A helical minibinder against an archaeal UBC core domain-containing protein

The exposed face of a β-sheet poses a mixed chemical problem: nonpolar side chains that benefit from burial lie beside polar groups that need new partners once water is displaced. The site on this target, a UBC core domain-containing protein from Archaea, was such a surface, made mostly of strands and bordered by loops and a helix. The binder was a 64-residue miniprotein that met it with two helices.

Target sequence: MPWLPEAIWKRRLESELVLMSESNSGSFSCSADKTVYEIVLNGPGLSKEGGTVSKRGTHLVRVLLKREFPYAGGIEVTWLSPIFHPNIRSEDGKVCIKLINQWAEGQTVKQVVDALKQLLENPNPASPLNHEAADYFEANPNALNFAEPPAFRKPRIVG

Starting binder: SLNYQLKQSFEPLYRGLEEAVEKNDHALFARVEDMFLRAAEQFATEEQQKILLARYEAIKAKLQ

Structure prediction before any mutation:
């Protein structure tokens, strides 16, 4: 029983799009078949390009709803923009699937996006996919504190 | 209402376009631009698209 009947699966995909549109957890676009979301997240993050760690306020992610959705393993998350983060694999942008699968069973796309915002702002160096980034954040615990309001930083969102 | 929700969903796209302009990051701009145009076509009426595009064009004009 790894798959919903197709008509029920498609109705679930439609309800996910409605929920995402109503919640506006971040700007996104969705594929015509409603299986692929590309999402812009704003928040404090880092990239490392040419050995230089730089601040980045805009992040692009992809959420794929596989045919197995909403069952375990049916959601795949890829970070599309450059990111230097303990829990995101630097080679291909893969996000730690075990964390998302354990949370995503029966979860909505909105809940996944909310979890990604939390992960972005709260890196966990204890279980890293990127050990260099984990070492960096352990040595620099305030690395995501963008204390000044530069032209490309956004106001903090409350709520 | 739907109009407020639509405006809110587009603010992160504008912030991304603005960051790309500030950094002169053409790759970021192109990627966010593609998402913006697809989102506008998918979720906005023709009248709403005119408003969304006006602000987008103003930002794009600053890109070198």
């Amino acid at each position: 029983m790894p798959w919903l009947p197709e008509a029920i699966w498609k109705r679930r995909l439609e309800s996910e799009l409605v929920l995402m549109s109503e919640s506006n957890s971040g700007s996104f676009s969705c594929s015509a078949d409603k299986t692929v979301y590309e999402i812009v997240l704003n928040g404090p993050g880092l990239s490392k390009e040419g050995g230089t760690v730089s601040k980045r306020g805009t992040h692009l992610v992809r959420v794929l709803l596989k045919r197995e959705f909403p069952y375990a393993g049916g959601i795949e998350v890829t970070w599309l923009s450059p990111i230097f983060h303990p829990n995101i694999r630097s080679e291909d942008g893969k996000v730690c699937i075990k964390l998302i699968n354990q949370w995503a069973e029966g979860q909505t796309v909105k809940q996944v996006v909310d979890a990604l915002k939390q992960l972005l702002e709260n890196p966990n160096p204890a279980s890293p996919l990127n050990h260099e980034a984990a070492d960096y954040f352990e040595a620099n615990p305030n690395a995501l504190n963008f204390a000044e309001p530069p032209a490309f930083r956004k106001p903090r969102i409350v709520g | 209402s739907l109009n407020y929700q639509l405006k809110q969903s587009f603010e992160p796209l504008y912030r991304g376009l603005e960051e790309a302009v500030e950094k002169n990051d053409h790759a970021l701009f192109a990627r966010v631009e593609d998402m913006f145009l697809r989102a506008a076509e998918q979720f906005a009426t023709e009248e709403q698209q005119k408003i969304l595009l006006a602000r987008y064009e103003a930002i794009k004009a600053k890109l070198q």

All structures and binding effects described here were computed, and none were measured.

In the starting model, the binder's first helix ran past target Ser27, Val40 and Asn42 toward Gly57 and Thr58. Its second helix lay across target Leu60, Glu38, Ser29 and Phe28. Each trial introduced one or two substitutions into the current lead, meaning the best design up to that point, and was compared with it.

1. Introduced into the binder's first helix, Glu19 to Lys gave a predicted affinity that was severely compromised. Glu19 had rested on target Gly57, hydrogen-bonding to the backbone of Gly57 and Thr58 and to the Thr58 side chain. With lysine, the binder could not be placed reliably. A carboxylate accepts hydrogen bonds whereas an ammonium group only donates them, which probably left this site unsatisfied. The starting design remained the current lead.

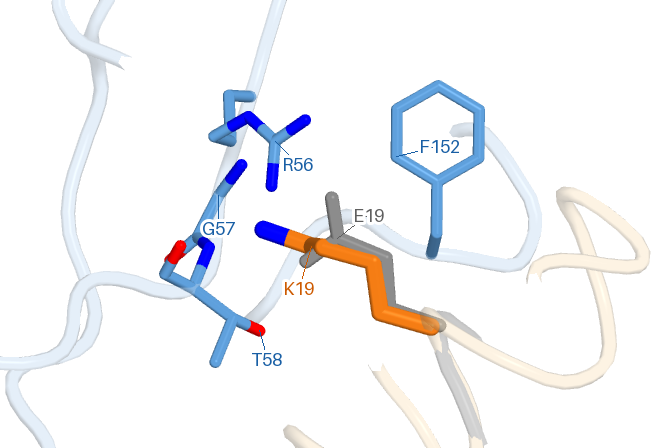
Glu19 to Lys laid onto the earlier design's pose, with the old side chain gray, the new one orange, and target Arg56, Gly57, Thr58 and Phe152 blue. Dashes in these pictures mark polar contacts in a single prediction; the discussion ignores those that don't recur across predictions.

2. Next to the current lead, the Glu19 to His variant was predicted to bind far worse. No dependable binding geometry emerged. Histidine can accept a hydrogen bond, but its largely neutral ring presumably could not reproduce the carboxylate's bonds to target Gly57 and Thr58. Glutamate was kept.

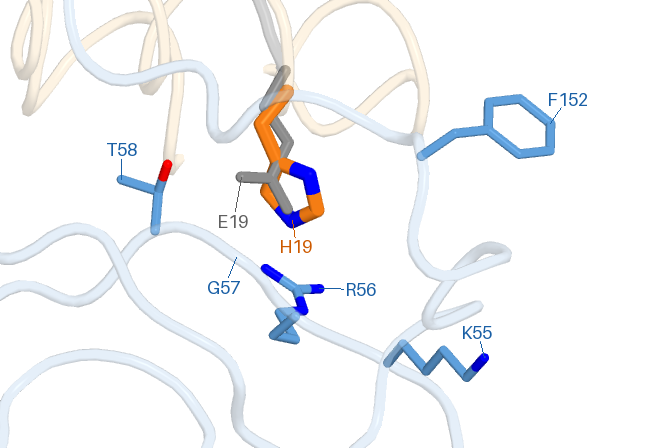
Glu19 to His, with target Lys55, Arg56, Gly57 and Thr58.

3. For Glu11 to His together with Phe43 to Gly, binding was expected to fall. Position 11, in the first helix, was peripheral, grazing target Ser27 before and Asn42 afterward. Phe43, in the second, had lain against target Leu17 and Phe28, where glycine held no lasting contact. The binder shifted, its Arg15 leaving target Asn42 and its Arg38 losing a hydrogen bond to target Ser29. Lost aromatic packing was a plausible cause, although neither substitution was tested alone. Both were discarded.

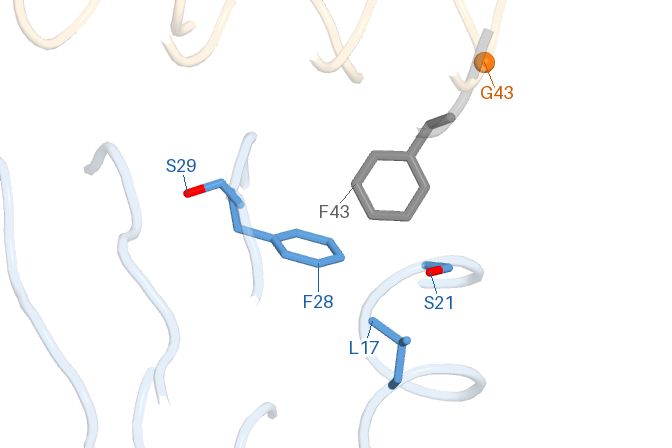
Phe43 to Gly, with target Leu17, Ser21, Phe28 and Ser29.

4. Following Leu13 to Met, the binder was predicted to bind more strongly. From the first helix, leucine had touched target Ser27 and Val40; methionine kept both and also reached Gly26 and Phe28. Its longer, unbranched chain probably followed the sheet surface more closely. Elsewhere, binder Arg31 gained contact with target Leu80, while a backbone hydrogen bond between binder Ser9 and target Ser27 was lost. This variant became the current lead.

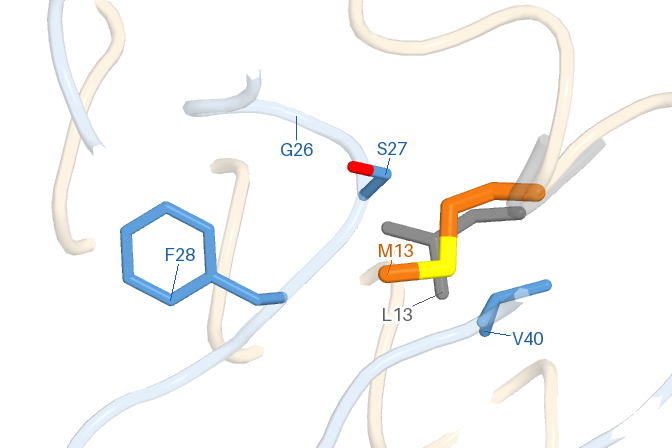
Leu13 to Met, with target Gly26, Ser27, Phe28 and Val40.

5. Placed in the first helix, Ser9 to Met compromised the computed affinity. In the current lead, serine had hydrogen-bonded to target Ser25 and the Gly26 backbone, with a further main-chain link to Ser27. Methionine had a backbone hydrogen bond to target Ser27 and leaned on Phe28, but lacked the other bonds. Binder Phe10 and Met13 also withdrew from target Gly26, and Met13 from Val40. These losses apparently outweighed the new packing, and serine stayed.

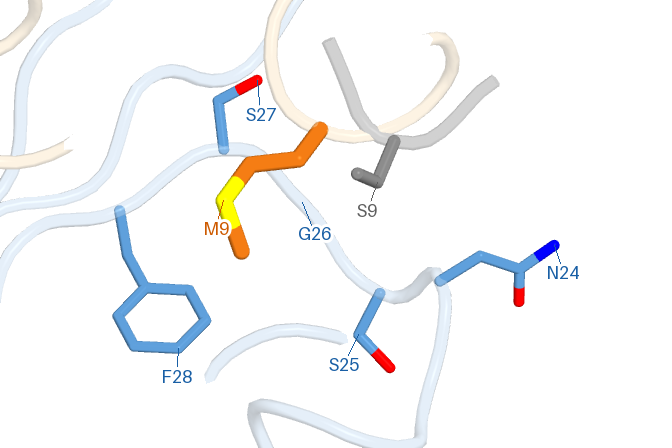
Ser9 to Met, with the target segment from Asn24 to Phe28.

6. Compared with the current lead, the Asp34 to Arg variant bound about equally well in the model. Aspartate, on the second helix, had no persistent partner, whereas arginine formed a salt bridge with target Glu38. Binder Arg31 meanwhile lost contact with target Leu80. Exposed ion pairs often barely repay the cost of shedding water, which may have applied here. The substitution was not adopted.

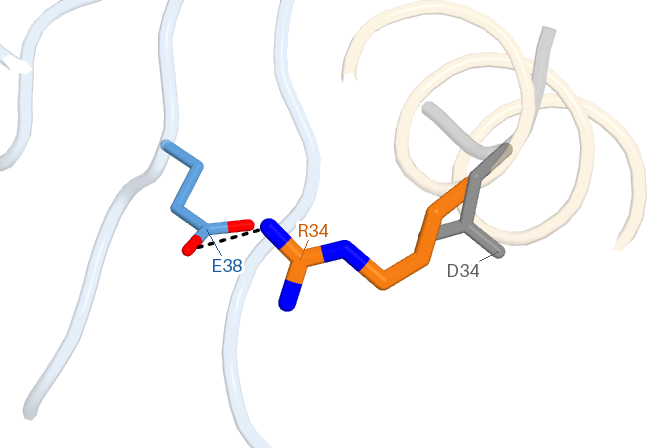
Asp34 to Arg, with target Glu38.

7. For Leu6 to Glu, the model expected binding to hold. Leucine, early in the first helix, had only brushed target Ser25, and glutamate found no regular partner, although binder Phe43 gained contact with target Leu17. So marginal a position probably left the new charge in water. The current lead was unchanged.

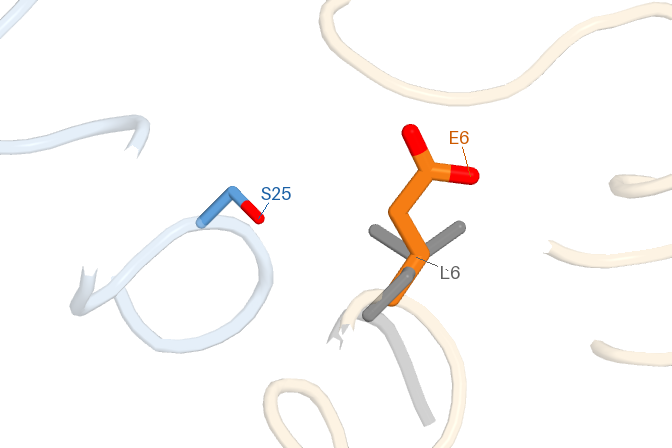
Leu6 to Glu, with target Ser25.

8. After Asp34 to Lys, the binder was predicted to bind about as strongly as before. Neither side chain engaged the target consistently, and binder Arg31 again parted from target Leu80. Reversing this charge thus seemed to offer little, with or without a salt bridge, and aspartate was retained.

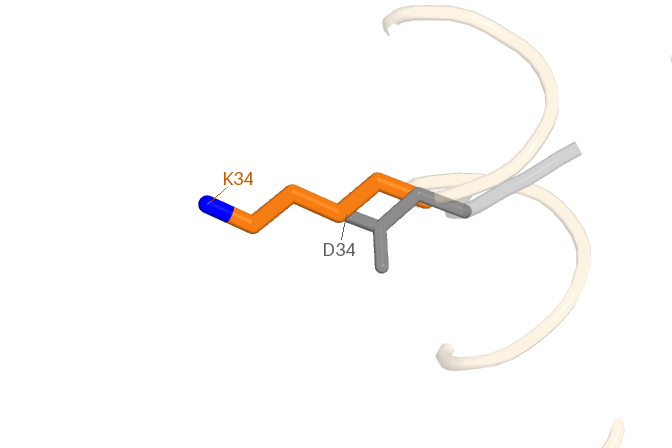
Asp34 to Lys, with no target residue near enough to be drawn.

9. Introduced into the first helix, Arg15 to Met left the predicted affinity essentially conserved. Both side chains lay against target Asn42, suggesting that this contact did not require a positive charge. The substitution was not carried forward.

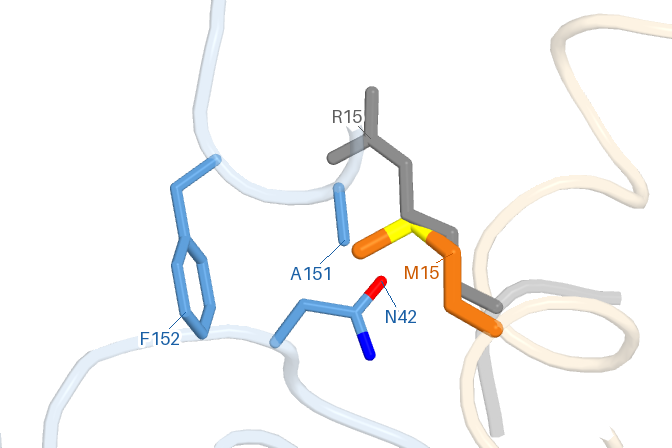
Arg15 to Met, with target Asn42, Ala151 and Phe152.

10. Next to the current lead, a variant combining Arg15 to Lys and Lys23 to Gln was modelled as binding about equally well. Lys15 only skimmed target Asn42 and Thr58, where arginine had packed against Asn42. At the end of the first helix, position 23 exchanged a hydrogen bond to the target Lys55 backbone for one to Arg56. One polar contact may have replaced the other, although the separate effects were unresolved. Neither change was kept.

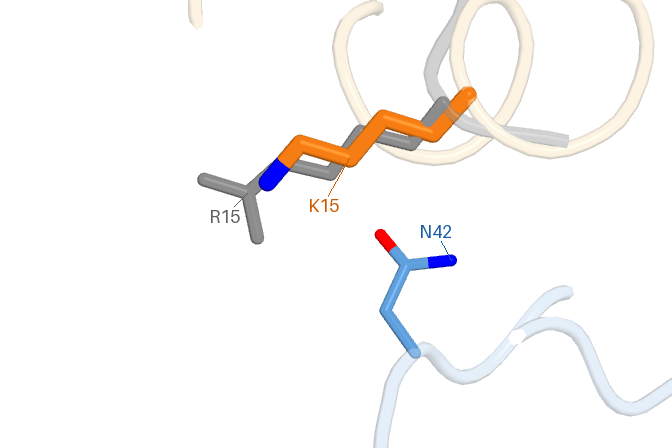
Arg15 to Lys, with target Asn42.

11. For Arg15 to Glu, binding was expected to stay about level. Glutamate rested on target Asn42 as arginine had. Tolerance of the opposite charge strengthened the inference that electrostatics mattered little at this position. Arginine remained.

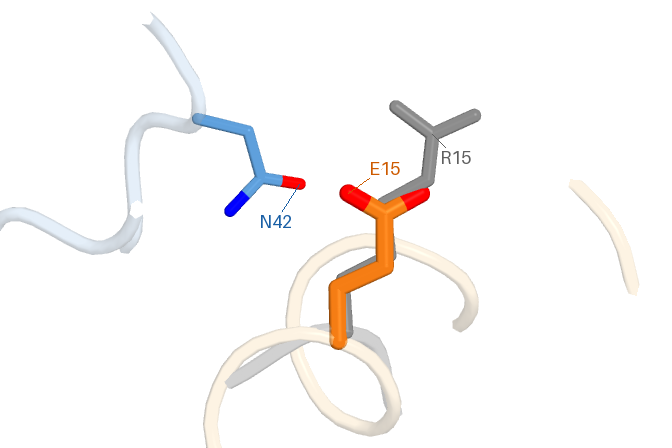
Arg15 to Glu, with target Asn42.

12. Following Arg31 to Gly, the binder bound more strongly in the model. Arginine, on the second helix, had lain across target Leu60 and Leu80. Glycine scarcely reached Leu60, but binder Leu28 now settled against target Thr58. Glycine usually costs helix stability, so removing a bulky, charged group from a nonpolar patch may have compensated by letting the helix seat better. The variant, carrying Met13 and Gly31, became the current lead.

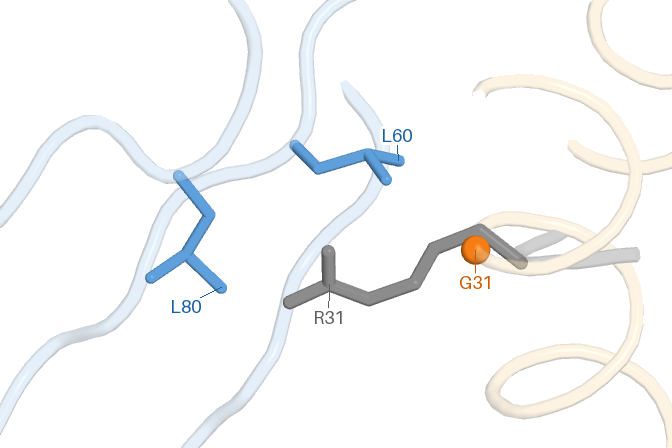
Arg31 to Gly, with target Leu60 and Leu80.

13. Introduced into this binder, Arg15 to Phe gave a computed affinity that was roughly conserved. Here arginine had both touched and hydrogen-bonded to target Asn42. The ring gave up the bond, kept the contact and extended to target Gly57, apparently an even exchange. It was not adopted.

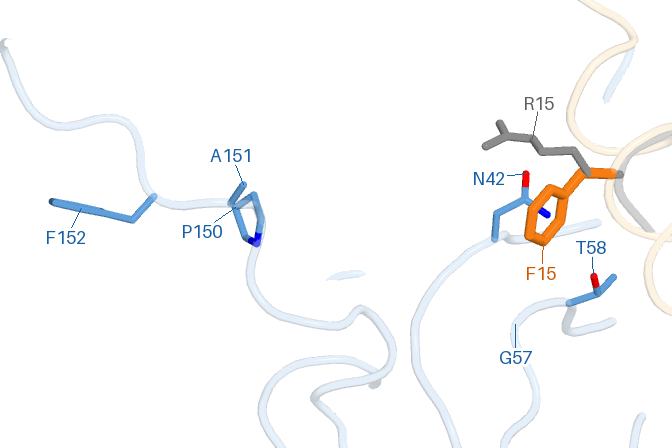
Arg15 to Phe, with target residues including Asn42, Gly57 and Thr58.

14. Against the current lead, the variant with Gly16 to His and Asp25 to Glu was predicted to bind far worse. Gly16, in the first helix, had just grazed target Thr58, while Asp25, in the following loop, formed a salt bridge with target Arg56. The variant had no trustworthy placement. Histidine may have crowded the interface, or the longer acid may have disturbed the loop; the trial could not distinguish these. Both were dropped.

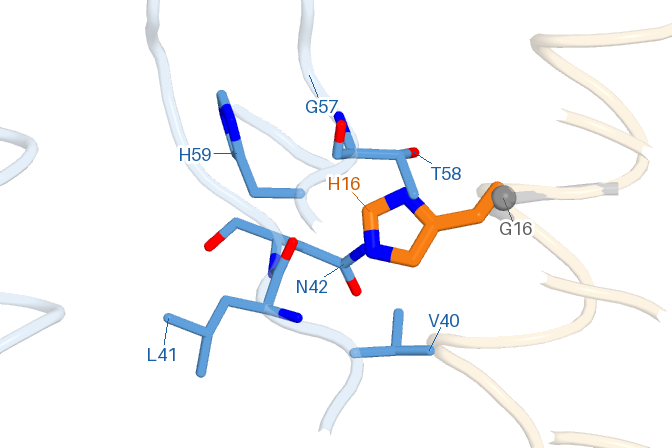
Gly16 to His laid onto the earlier design's pose, with target residues including Val40, Asn42, Gly57 and Thr58.

15. For Gly31 to Arg combined with Arg38 to Gln, both in the second helix, the model expected binding to fall. The restored Arg31 touched target Leu60 and paired with target Glu38, but approached the like charge of target Arg62. Binder Gln38 merely rested on target Ser29, where arginine had hydrogen-bonded to Ser29 and bridged to Glu38. Binder Leu28 also left target Thr58. New contact between binder Pro12 and target Val40, and relief of the repulsion between binder Asp34 and target Glu38, evidently did not compensate. The result agreed with trial 12 but left the share of Gln38 uncertain, and the current lead stood.

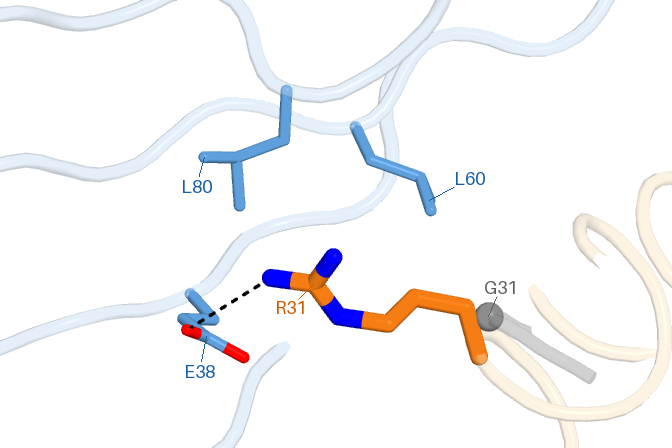
Gly31 to Arg, with target Glu38, Leu60 and Leu80.

16. Following Gly16 to Ala, the binder was predicted to bind more weakly. The added methyl pressed on target Thr58, which glycine had hardly reached. Binder Glu19 gained packing with target Arg56 and Thr58, as did binder Lys23 with Arg56. On the second helix, however, Leu28 lost target Thr58 and Gln42 lost its hydrogen bond to the target Cys30 backbone. Even a methyl may therefore have acted as a wedge, adding local contacts at the expense of others. Glycine was kept.

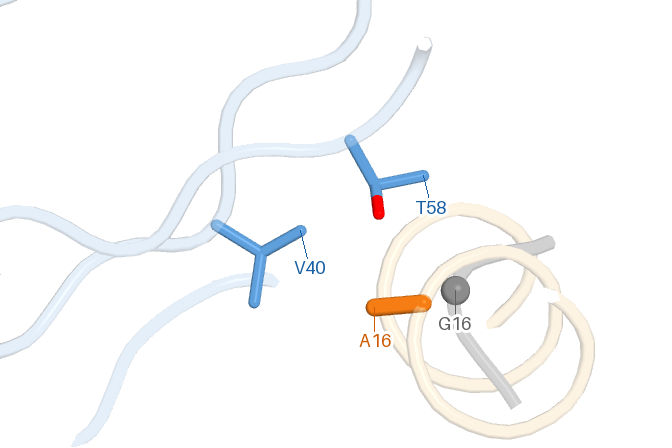
Gly16 to Ala, with target Val40 and Thr58.

17. Introduced into the current lead, Glu19 to Phe greatly compromised the predicted affinity. The ring covered target Arg56, Gly57 and Thr58 but made none of glutamate's hydrogen bonds, and binder Lys23 lost its bond to the target Lys55 backbone. As with lysine and histidine, the likeliest explanation was the missing carboxylate, for which packing over polar groups seemed a poor replacement. The substitution was rejected.

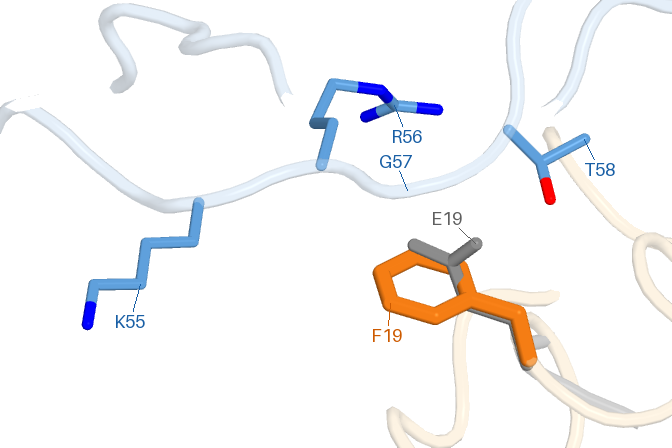
Glu19 to Phe, with target Lys55, Arg56, Gly57 and Thr58.

18. Next to the current lead, the variant with Pro12 to Ser and Met35 to Gln bound far worse in the model. Pro12, in the first helix, had sat on target Ser27, and Met35, in the second, had spanned target Glu38, Val40 and Leu60. The variant's position on the target was uncertain. Making both side chains polar probably weakened the nonpolar centre of the interface, but neither could be blamed individually. Both were set aside.

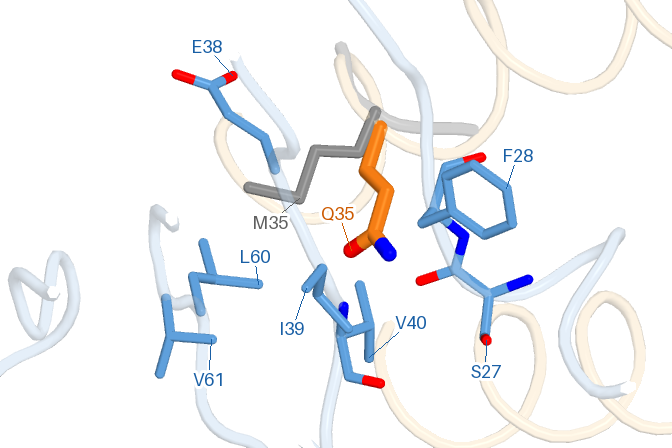
Met35 to Gln laid onto the earlier design's pose, with target residues including Phe28, Glu38, Val40 and Leu60.

19. For Ser9 to Met together with Met35 to Ile, binding was expected to rise. Ser9 had by now only a light touch on target Ser25, Gly26 and Ser27; methionine made a backbone hydrogen bond to Ser27 and lay against Phe28. Binder Ile35 kept target Glu38 and Val40 while exchanging Leu60 for Phe28. Binder Pro12 gained a backbone hydrogen bond to target Asn42, and binder Gln42 reached target Ser29. Binder Phe10 and Met13 left target Gly26, and binder Phe43 left target Ser25. Gathering nonpolar groups around target Phe28 plausibly accounted for the gain. Since Met9 alone had been unfavourable in an earlier lead, the benefit could have come from Ile35, the pairing or the changed background. Both substitutions were carried forward.

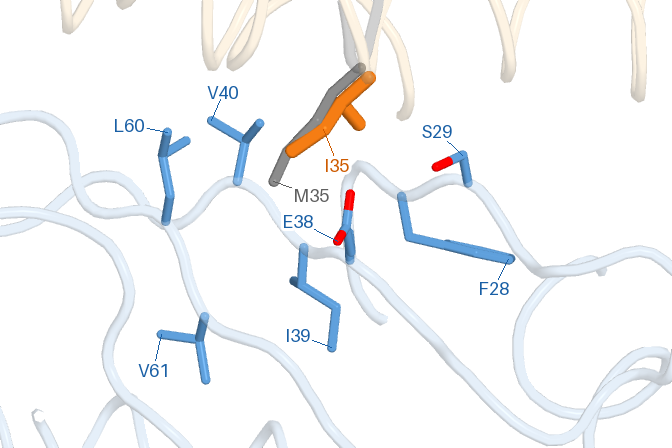
Met35 to Ile, with target residues including Phe28, Glu38, Val40 and Leu60.

The design from trial 19 was the best overall, differing from the start by Ser9 to Met, Leu13 to Met, Arg31 to Gly and Met35 to Ile. Its predicted binding was far better than that of the starting design, and its interface was modelled with confidence.

Final binder: SLNYQLKQMFEPMYRGLEEAVEKNDHALFAGVEDIFLRAAEQFATEEQQKILLARYEAIKAKLQ

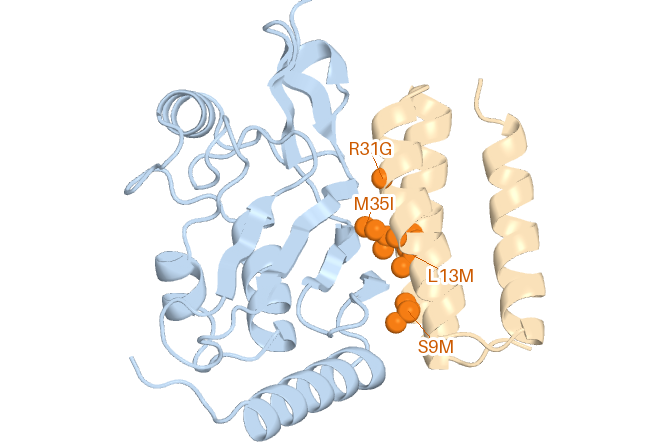
The whole final complex, with the target pale blue, the binder pale orange and the side chains that differ from the start shown as orange spheres.

Taken together, the predictions favoured a nonpolar centre over target Phe28 and Val40. On the binder this meant methionine at 13 and a hydrophobic residue at 35, with Ile35 and Met9 supported only as a pair. Binder Pro12 and Phe43 flanked this centre and appeared worth preserving, although each was replaced only alongside another residue. At the polar border, the predictions strongly favoured binder Glu19, whose carboxylate bonded to target Gly57 and Thr58. Binder Lys23 and Gln42 added hydrogen bonds to the target backbone, and binder Asp25 paired with target Arg56.

The predictions also favoured leaving room, with glycine at binder positions 16 and 31, opposite target Thr58 and Leu60. Binder positions 6, 15 and 34 tolerated every replacement tried, and even a new salt bridge from 34 brought no clear predicted gain. The changes to avoid were replacing the carboxylate at 19, adding a side chain at 16, restoring arginine at 31, and stripping nonpolar side chains from the centre of the interface.